The target is a bacterial DUF1971 domain-containing protein.

Target sequence: MISPVLPGNVQKYAETPMFTETSVPKKLLGLDDNKPGVWGRIVVIQGQLDYIIPGSPEQRYRLSPEQYGIIRPTELHRVELVGNVRFKVEFLKKGKGAEA

Starting nanobody, numbered sequentially along its chain: QVQLVETGGGLVQPGGSLRLSCTASGFTVSDATMNWVRQAPGKGLEWLSGISAGEGVPYYADSVKGRFTISRDNAKNTLYLQMNSLQPDDTAVYFCAKDRDDWGPPASEEDLDIWGQGTQVTVSS

Computed backbone of the complex, before any changes:
Amino acid sequence: MISPVLPGNVQKYAETPMFTETSVPKKLLGLDDNKPGVWGRIVVIQGQLDYIIPGSPEQRYRLSPEQYGIIRPTELHRVELVGNVRFKVEFLKKGKGAEA
Amino acid sequence: QVQLVETGGGLVQPGGSLRLSCTASGFTVSDATMNWVRQAPGKGLEWLSGISAGEGVPYYADSVKGRFTISRDNAKNTLYLQMNSLQPDDTAVYFCAKDRDDWGPPASEEDLDIWGQGTQVTVSS
Repeated sequence: MISPVLPGNVQKYAETPMFTETSVPKKLLGLDDNKPGVWGRIVVIQGQLDYIIPGSPEQRYRLSPEQYGIIRPTELHRVELVGNVRFKVEFLKKGKGAEA
Repeated sequence: QVQLVETGGGLVQPGGSLRLSCTASGFTVSDATMNWVRQAPGKGLEWLSGISAGEGVPYYADSVKGRFTISRDNAKNTLYLQMNSLQPDDTAVYFCAKDRDDWGPPASEEDLDIWGQGTQVTVSS
């Protein structure tokens, strides 16, 4: 399964603070989704984290500083801790790129 | 019945600090995702920061990250915006607003269903 990719016409407009294995929101450890039109990008600074899309079969992506995760709008997902980690979540949406 | 009231605006010199308050009635602030938005003179709305329902995860626009801090006091049913290192470009009317959804920054102003009346912040040398 190929990892999701961001569309070329989205721009970052928000981010969370840095989370660790002790500060990760419970909402991310359980099943969650983003608003319509809002993409997420999980950026691992240190360590590793698993990004999971439920299904038959379940899709799993090991995230690291070399590989960020992509949250598609409205797609149900969760994260699992692998060990010590530092990461943040960036939020992206379509800008006015069609004009530019 | 449902209402948001901002206070704490005023005149401040460049480099100064100000803390805005937003008191809610008719709902519990910790049950909602809450946001701060501003409108500078002659400009459109600019979303600044939000804090999620429940756990209170904050998130920020790049323009204010590091200078502004969102928080809430559940006992007082009040949302705050601490603004530091203020500059003339921060002059605006500041609004607090409730998101209709319980997670994430708004995709557009249409996601914000309850608004306060706003409080004026003026940064002038």

All structures and binding outcomes here are computed rather than measured, and may be mistaken.

The first mutant carries D101S, D102A and W103Y in CDR3, where Asp101 rests against target Lys35, while Asp102 grazes target Lys27 and Trp103 lies against it. It ranks better and becomes the working design. Tyr103 now meets Lys35, Ser101 and Ala102 make little or no contact, and binder Gly104 and Pro105 lose their backbone hydrogen bonds to Lys35. These contacts do not explain the gain.

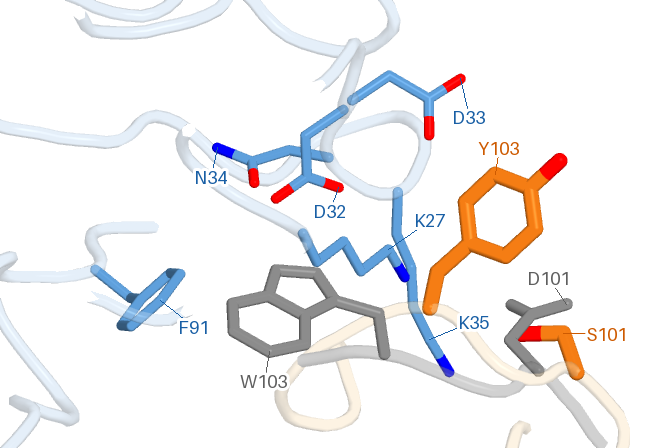
W103Y and D101S near target Lys27 and Lys35, with old side chains gray, new ones orange and target residues blue. Throughout, dashed lines are the polar contacts of just the one model drawn; the text counts only contacts that most of the models share.

Y59G, Y103V and G104R alter CDR2 Tyr59, which touches target Phe91, along with Tyr103 and Gly104 beside target Lys35. Computed binding drops sharply. The nanobody cannot be placed reliably, perhaps because aromatic surface is lost or because arginine brings positive charge near a lysine.

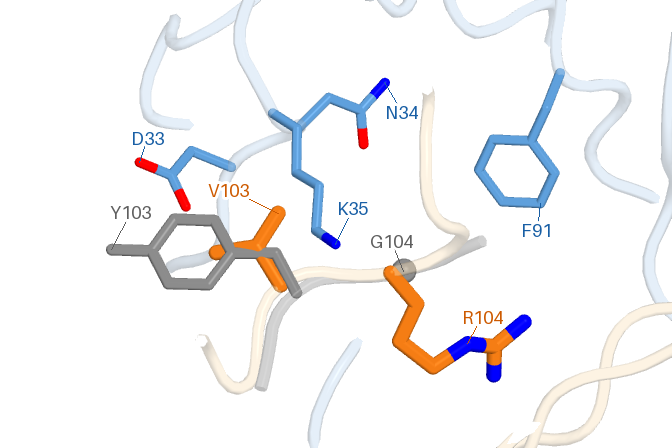
Y103V and G104R beside target Asp33, Asn34, Lys35 and Phe91.

P58L replaces the CDR2 proline lying against target Pro17. Computed binding goes up, and the mutation is kept. Leu58 retains that contact, although binder Pro105 loses a backbone hydrogen bond to target Tyr13. The larger, more flexible leucine may fit the nonpolar ring of Pro17 better.

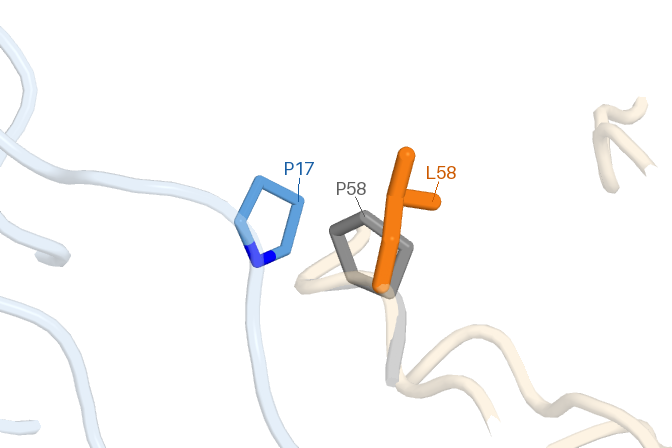
P58L beside target Pro17.

P105L, P106D and S108K come next, in CDR3. Pro105 nestles among target Tyr13, Ala14 and Phe91, the Pro106 backbone bonds to Tyr13, and Ser108 brushes target Lys93. The mutant ranks far worse. No dependable binding mode emerges, possibly because the prolines help shape the loop or the new charges are poorly accommodated.

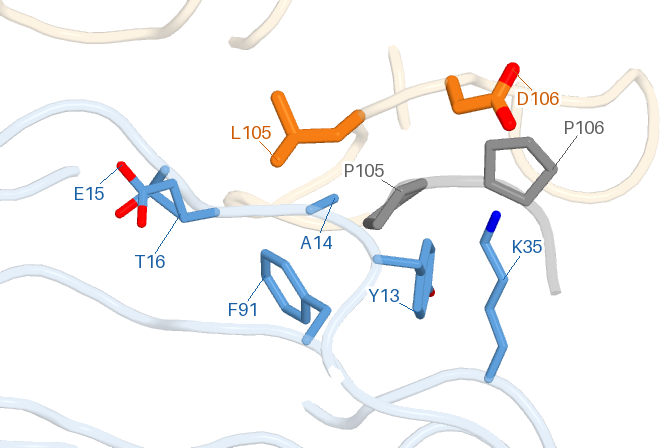
P105L and P106D near target Tyr13, Ala14 and Phe91.

In E55G, L58P and A107G, the affected residues are CDR2 Glu55, which contacts target Pro25 and Lys26 and hydrogen-bonds to the backbone of Lys26 and Lys27; Leu58, on target Pro17; and CDR3 Ala107, backbone-bonded to target Lys93. Computed binding falls steeply. The complex becomes uncertain; undoing the favorable leucine and removing the glutamate's hydrogen bonds probably both contribute.

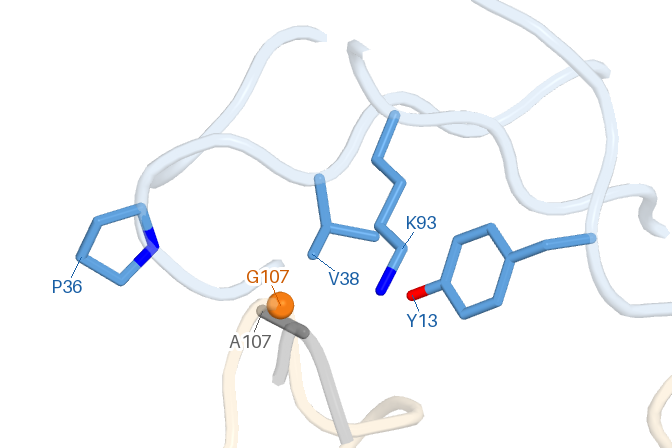
A107G near target Tyr13, Pro36, Val38 and Lys93.

Y103M changes a tyrosine that, in the current working design, lies against target Lys27. The ranking is about the same, and tyrosine stays. Met103 lies along target Asp33, Asn34 and Lys35, apparently trading one contact surface for a comparable one.

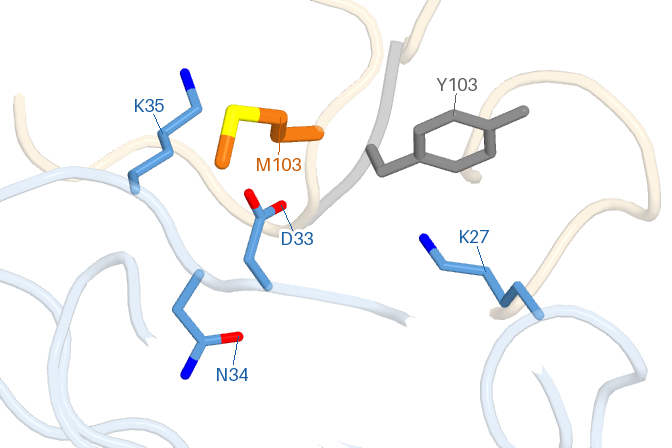
Y103M with target Lys27, Asp33, Asn34 and Lys35.

S101G removes a side chain that only skims target Lys35. Computed binding is essentially unchanged, so serine is retained. Gly101 has no persistent contact, suggesting that the serine adds little.

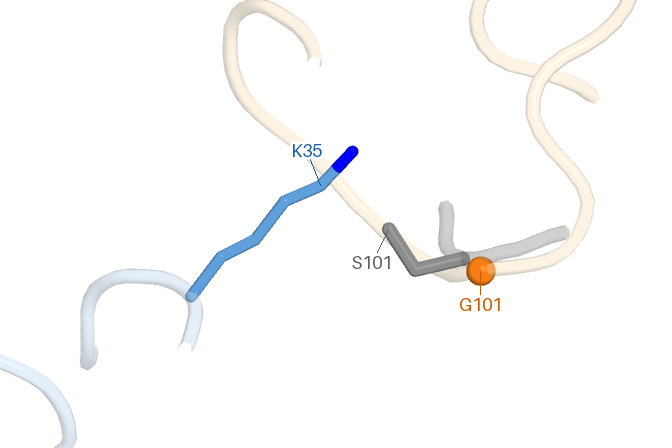
S101G beside target Lys35.

V57L, D99N and G104A affect CDR2 Val57, which touches target Pro25, CDR3 Asp99, which forms a salt bridge with target Lys35, and Gly104, at the edge of that lysine. The result ranks far worse, with no trustworthy model of the complex. Neutralizing Asp99 is a plausible cause, though added bulk at either other site could matter.

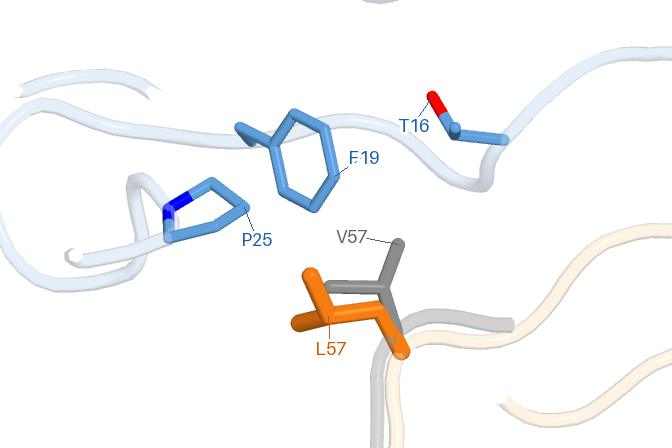
V57L, overlaid on the earlier design's pose, near target Thr16, Phe19 and Pro25.

A32S, G54E and P106M span the CDRs. Ala32 in CDR1 and Gly54 in CDR2 have no lasting target contact, whereas Pro106 bonds through its backbone to target Tyr13. This mutant ranks better, and all three mutations enter the working design. Met106 keeps the backbone bond, binder Pro105 regains its bond to target Lys35, and Ser32 and Glu54 remain off the interface. A small adjustment of CDR3 may be responsible, but no mutation is tested alone.

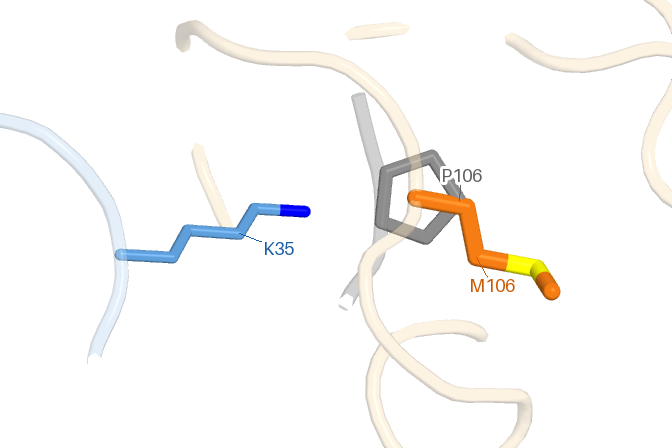
P106M with target Lys35.

L58V, Y103F and G104D change residues that respectively meet target Pro17, meet Lys27 and graze Lys35. Computed binding goes far down, and the nanobody's position is unresolved. Valine may cover Pro17 less well, or the loop may need glycine's conformational freedom at 104.

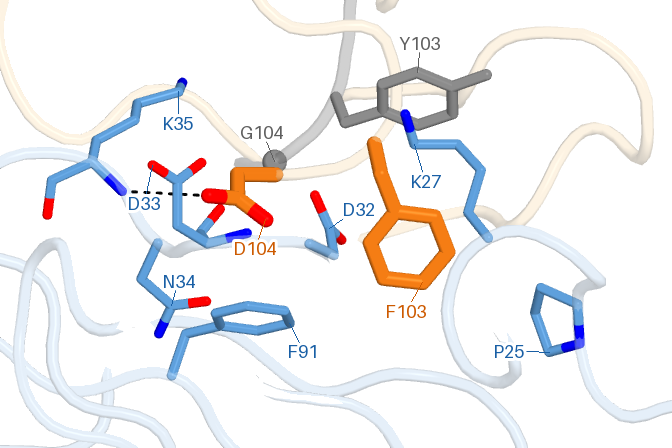
Y103F and G104D near target Lys27, Asp32, Asp33 and Lys35.

E55G, Y103G and M106A shorten Glu55, bonded to the target backbone at Lys26 and Lys27; Tyr103, against Lys27; and Met106, backbone-bonded to target Tyr13. The mutant ranks far below the working design. Gly55 disengages, Gly103 and Ala106 make only glancing contact, and target Lys35 loses its salt bridge with binder Asp111 and its bond with Pro105. New hydrogen bonds from binder Ser101 to Lys35 and Pro105 to Tyr13 apparently cannot compensate.

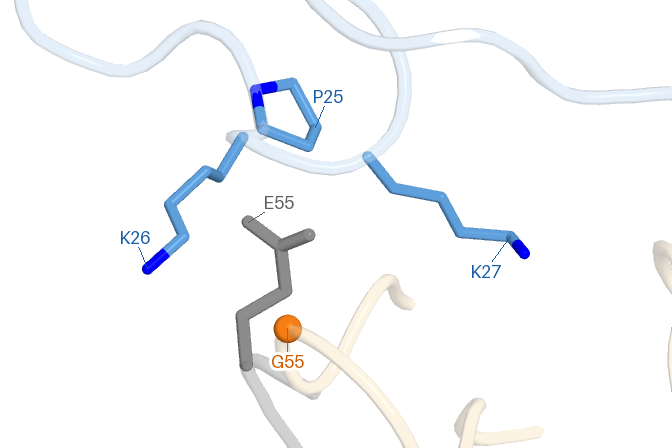
E55G beside target Pro25, Lys26 and Lys27.

E55D, A102D and M106A revisit Glu55 and Met106, with those same partners, and include Ala102, which has no stable contact. There is a large fall in computed binding. Asp55 bonds only to the backbone of target Lys27, Asp102 skims that lysine while binder Tyr103 leaves it, and Ala106 loses the bond to target Tyr13. Binder Ser101 and Pro105 rearrange their bonds as in the previous mutant. Aspartate may be too short at 55, although the shared M106A could also underlie both losses.

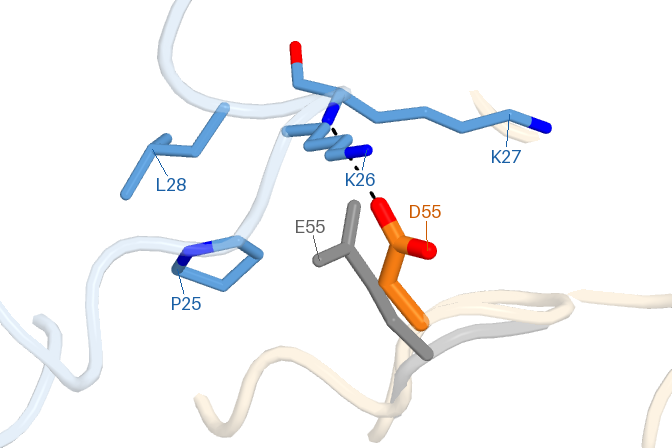
E55D beside target Pro25, Lys26, Lys27 and Leu28.

D99F alone replaces the aspartate paired with target Lys35. It ranks far worse. Phe99 still touches the lysine but cannot balance its charge, which likely outweighs the contacts that framework Asp62 gains with target Lys12 and Tyr13.

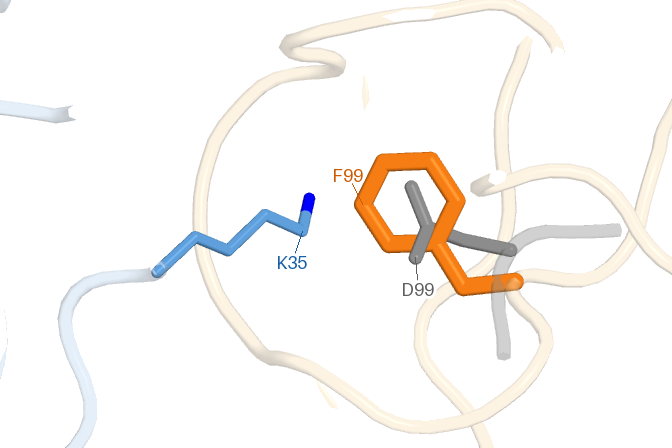
D99F beside target Lys35.

D99E lengthens the same partner of Lys35 by one methylene group. Computed binding goes down substantially. Glu99 keeps the salt bridge and binder Asp62 gains contact with target Lys12, but binder Asp111 no longer fits closely against Lys35. Charge alone therefore seems insufficient, and the site probably depends on aspartate's shorter reach.

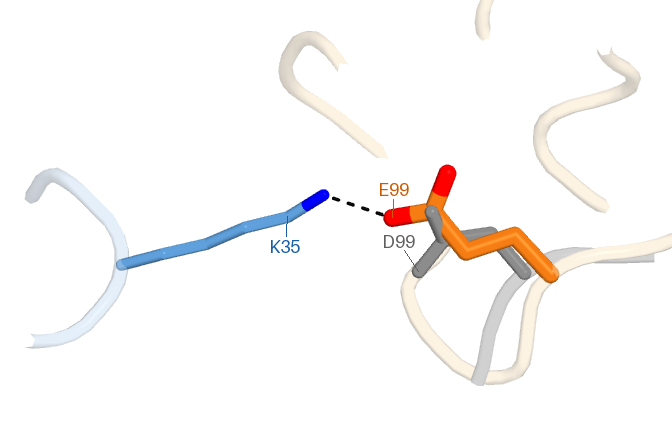
D99E beside target Lys35.

L58H, Y103S and P105R replace Leu58 on target Pro17, Tyr103 on target Lys27, and Pro105 on target Tyr13, Ala14 and Phe91. The combination ranks far worse and yields no reliable arrangement. Polar replacements probably suit the nonpolar contacts poorly, and arginine may also be repelled by target Lys35.

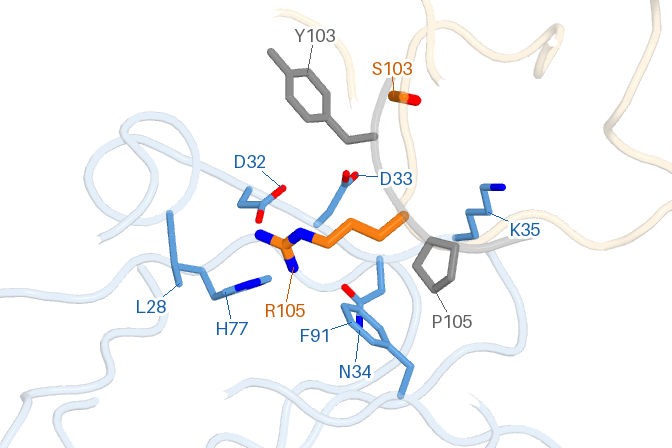
P105R and Y103S, overlaid on the earlier design's pose, near target Asp33, Lys35 and Phe91.

M106D changes only the residue whose backbone bonds to target Tyr13. Computed binding declines steeply, leaving the complex undefined. Although aspartate could in principle make that backbone bond, its charge may be costly to shield from water here.

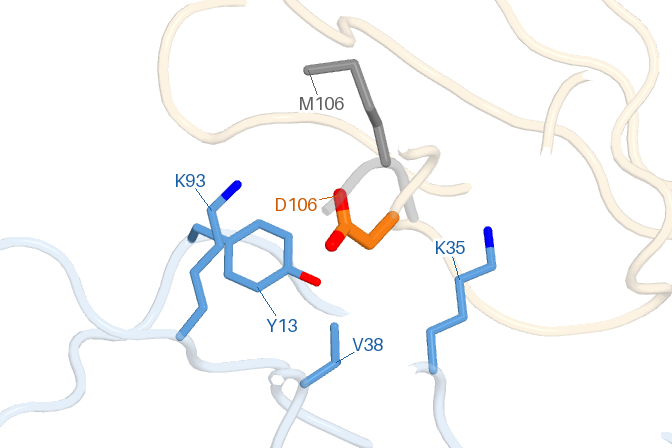
M106D among target Tyr13, Lys35, Val38 and Lys93.

Y59F, G104S and D111E alter Tyr59, against target Thr16 and Phe91; Gly104, just reaching target Lys35; and CDR3 Asp111, salt-bridged to that lysine. The mutant ranks far worse. With no credible placement to inspect, the lost hydroxyl, the reduced loop freedom and the longer acid all remain possible causes.

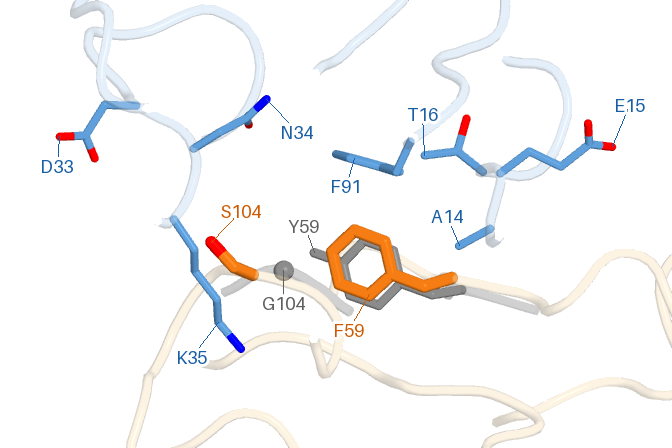
Y59F and G104S near target Thr16, Lys35 and Phe91.

The best design carries A32S, G54E, P58L, D101S, D102A, W103Y and P106M. It ranks far better than the starting nanobody, and its interface is predicted with confidence.

Final sequence: QVQLVETGGGLVQPGGSLRLSCTASGFTVSDSTMNWVRQAPGKGLEWLSGISAEEGVLYYADSVKGRFTISRDNAKNTLYLQMNSLQPDDTAVYFCAKDRSAYGPMASEEDLDIWGQGTQVTVSS

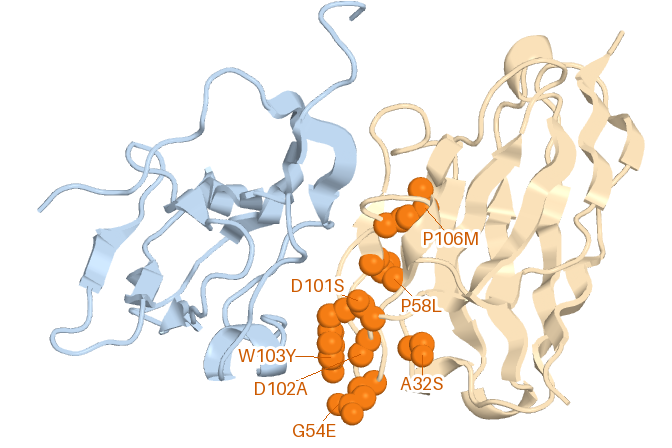
The final complex, with the target pale blue, the binder pale orange and side chains that differ from the start as orange spheres.

The predictions favor a binder that meets this target's lysines with precisely placed acids. Binder Asp99 and Asp111 pair with target Lys35, Asp62 pairs with target Lys12, and Glu55 reaches the backbone of target Lys26 and Lys27. Nonpolar and aromatic side chains supply close contacts: binder Val57 on Pro25, Leu58 on Pro17, Tyr59 on Thr16 and Phe91, Trp47 on Ala14, and Pro105 on Tyr13, Ala14 and Phe91. The backbones of binder Tyr60, Met106 and Ala107 bond to target Glu15, Tyr13 and Lys93 respectively, and binder Lys65 forms a salt bridge with Glu15.

Among binder positions, 58 prefers leucine to proline, 101 accepts serine or glycine, and 103 accepts tyrosine or methionine. The clearest changes to avoid are a longer acid or an aromatic ring at 99 and aspartate at 106. The predictions also favor keeping Glu55, Tyr59, Gly104 and Pro105, although that evidence comes only from combined mutations.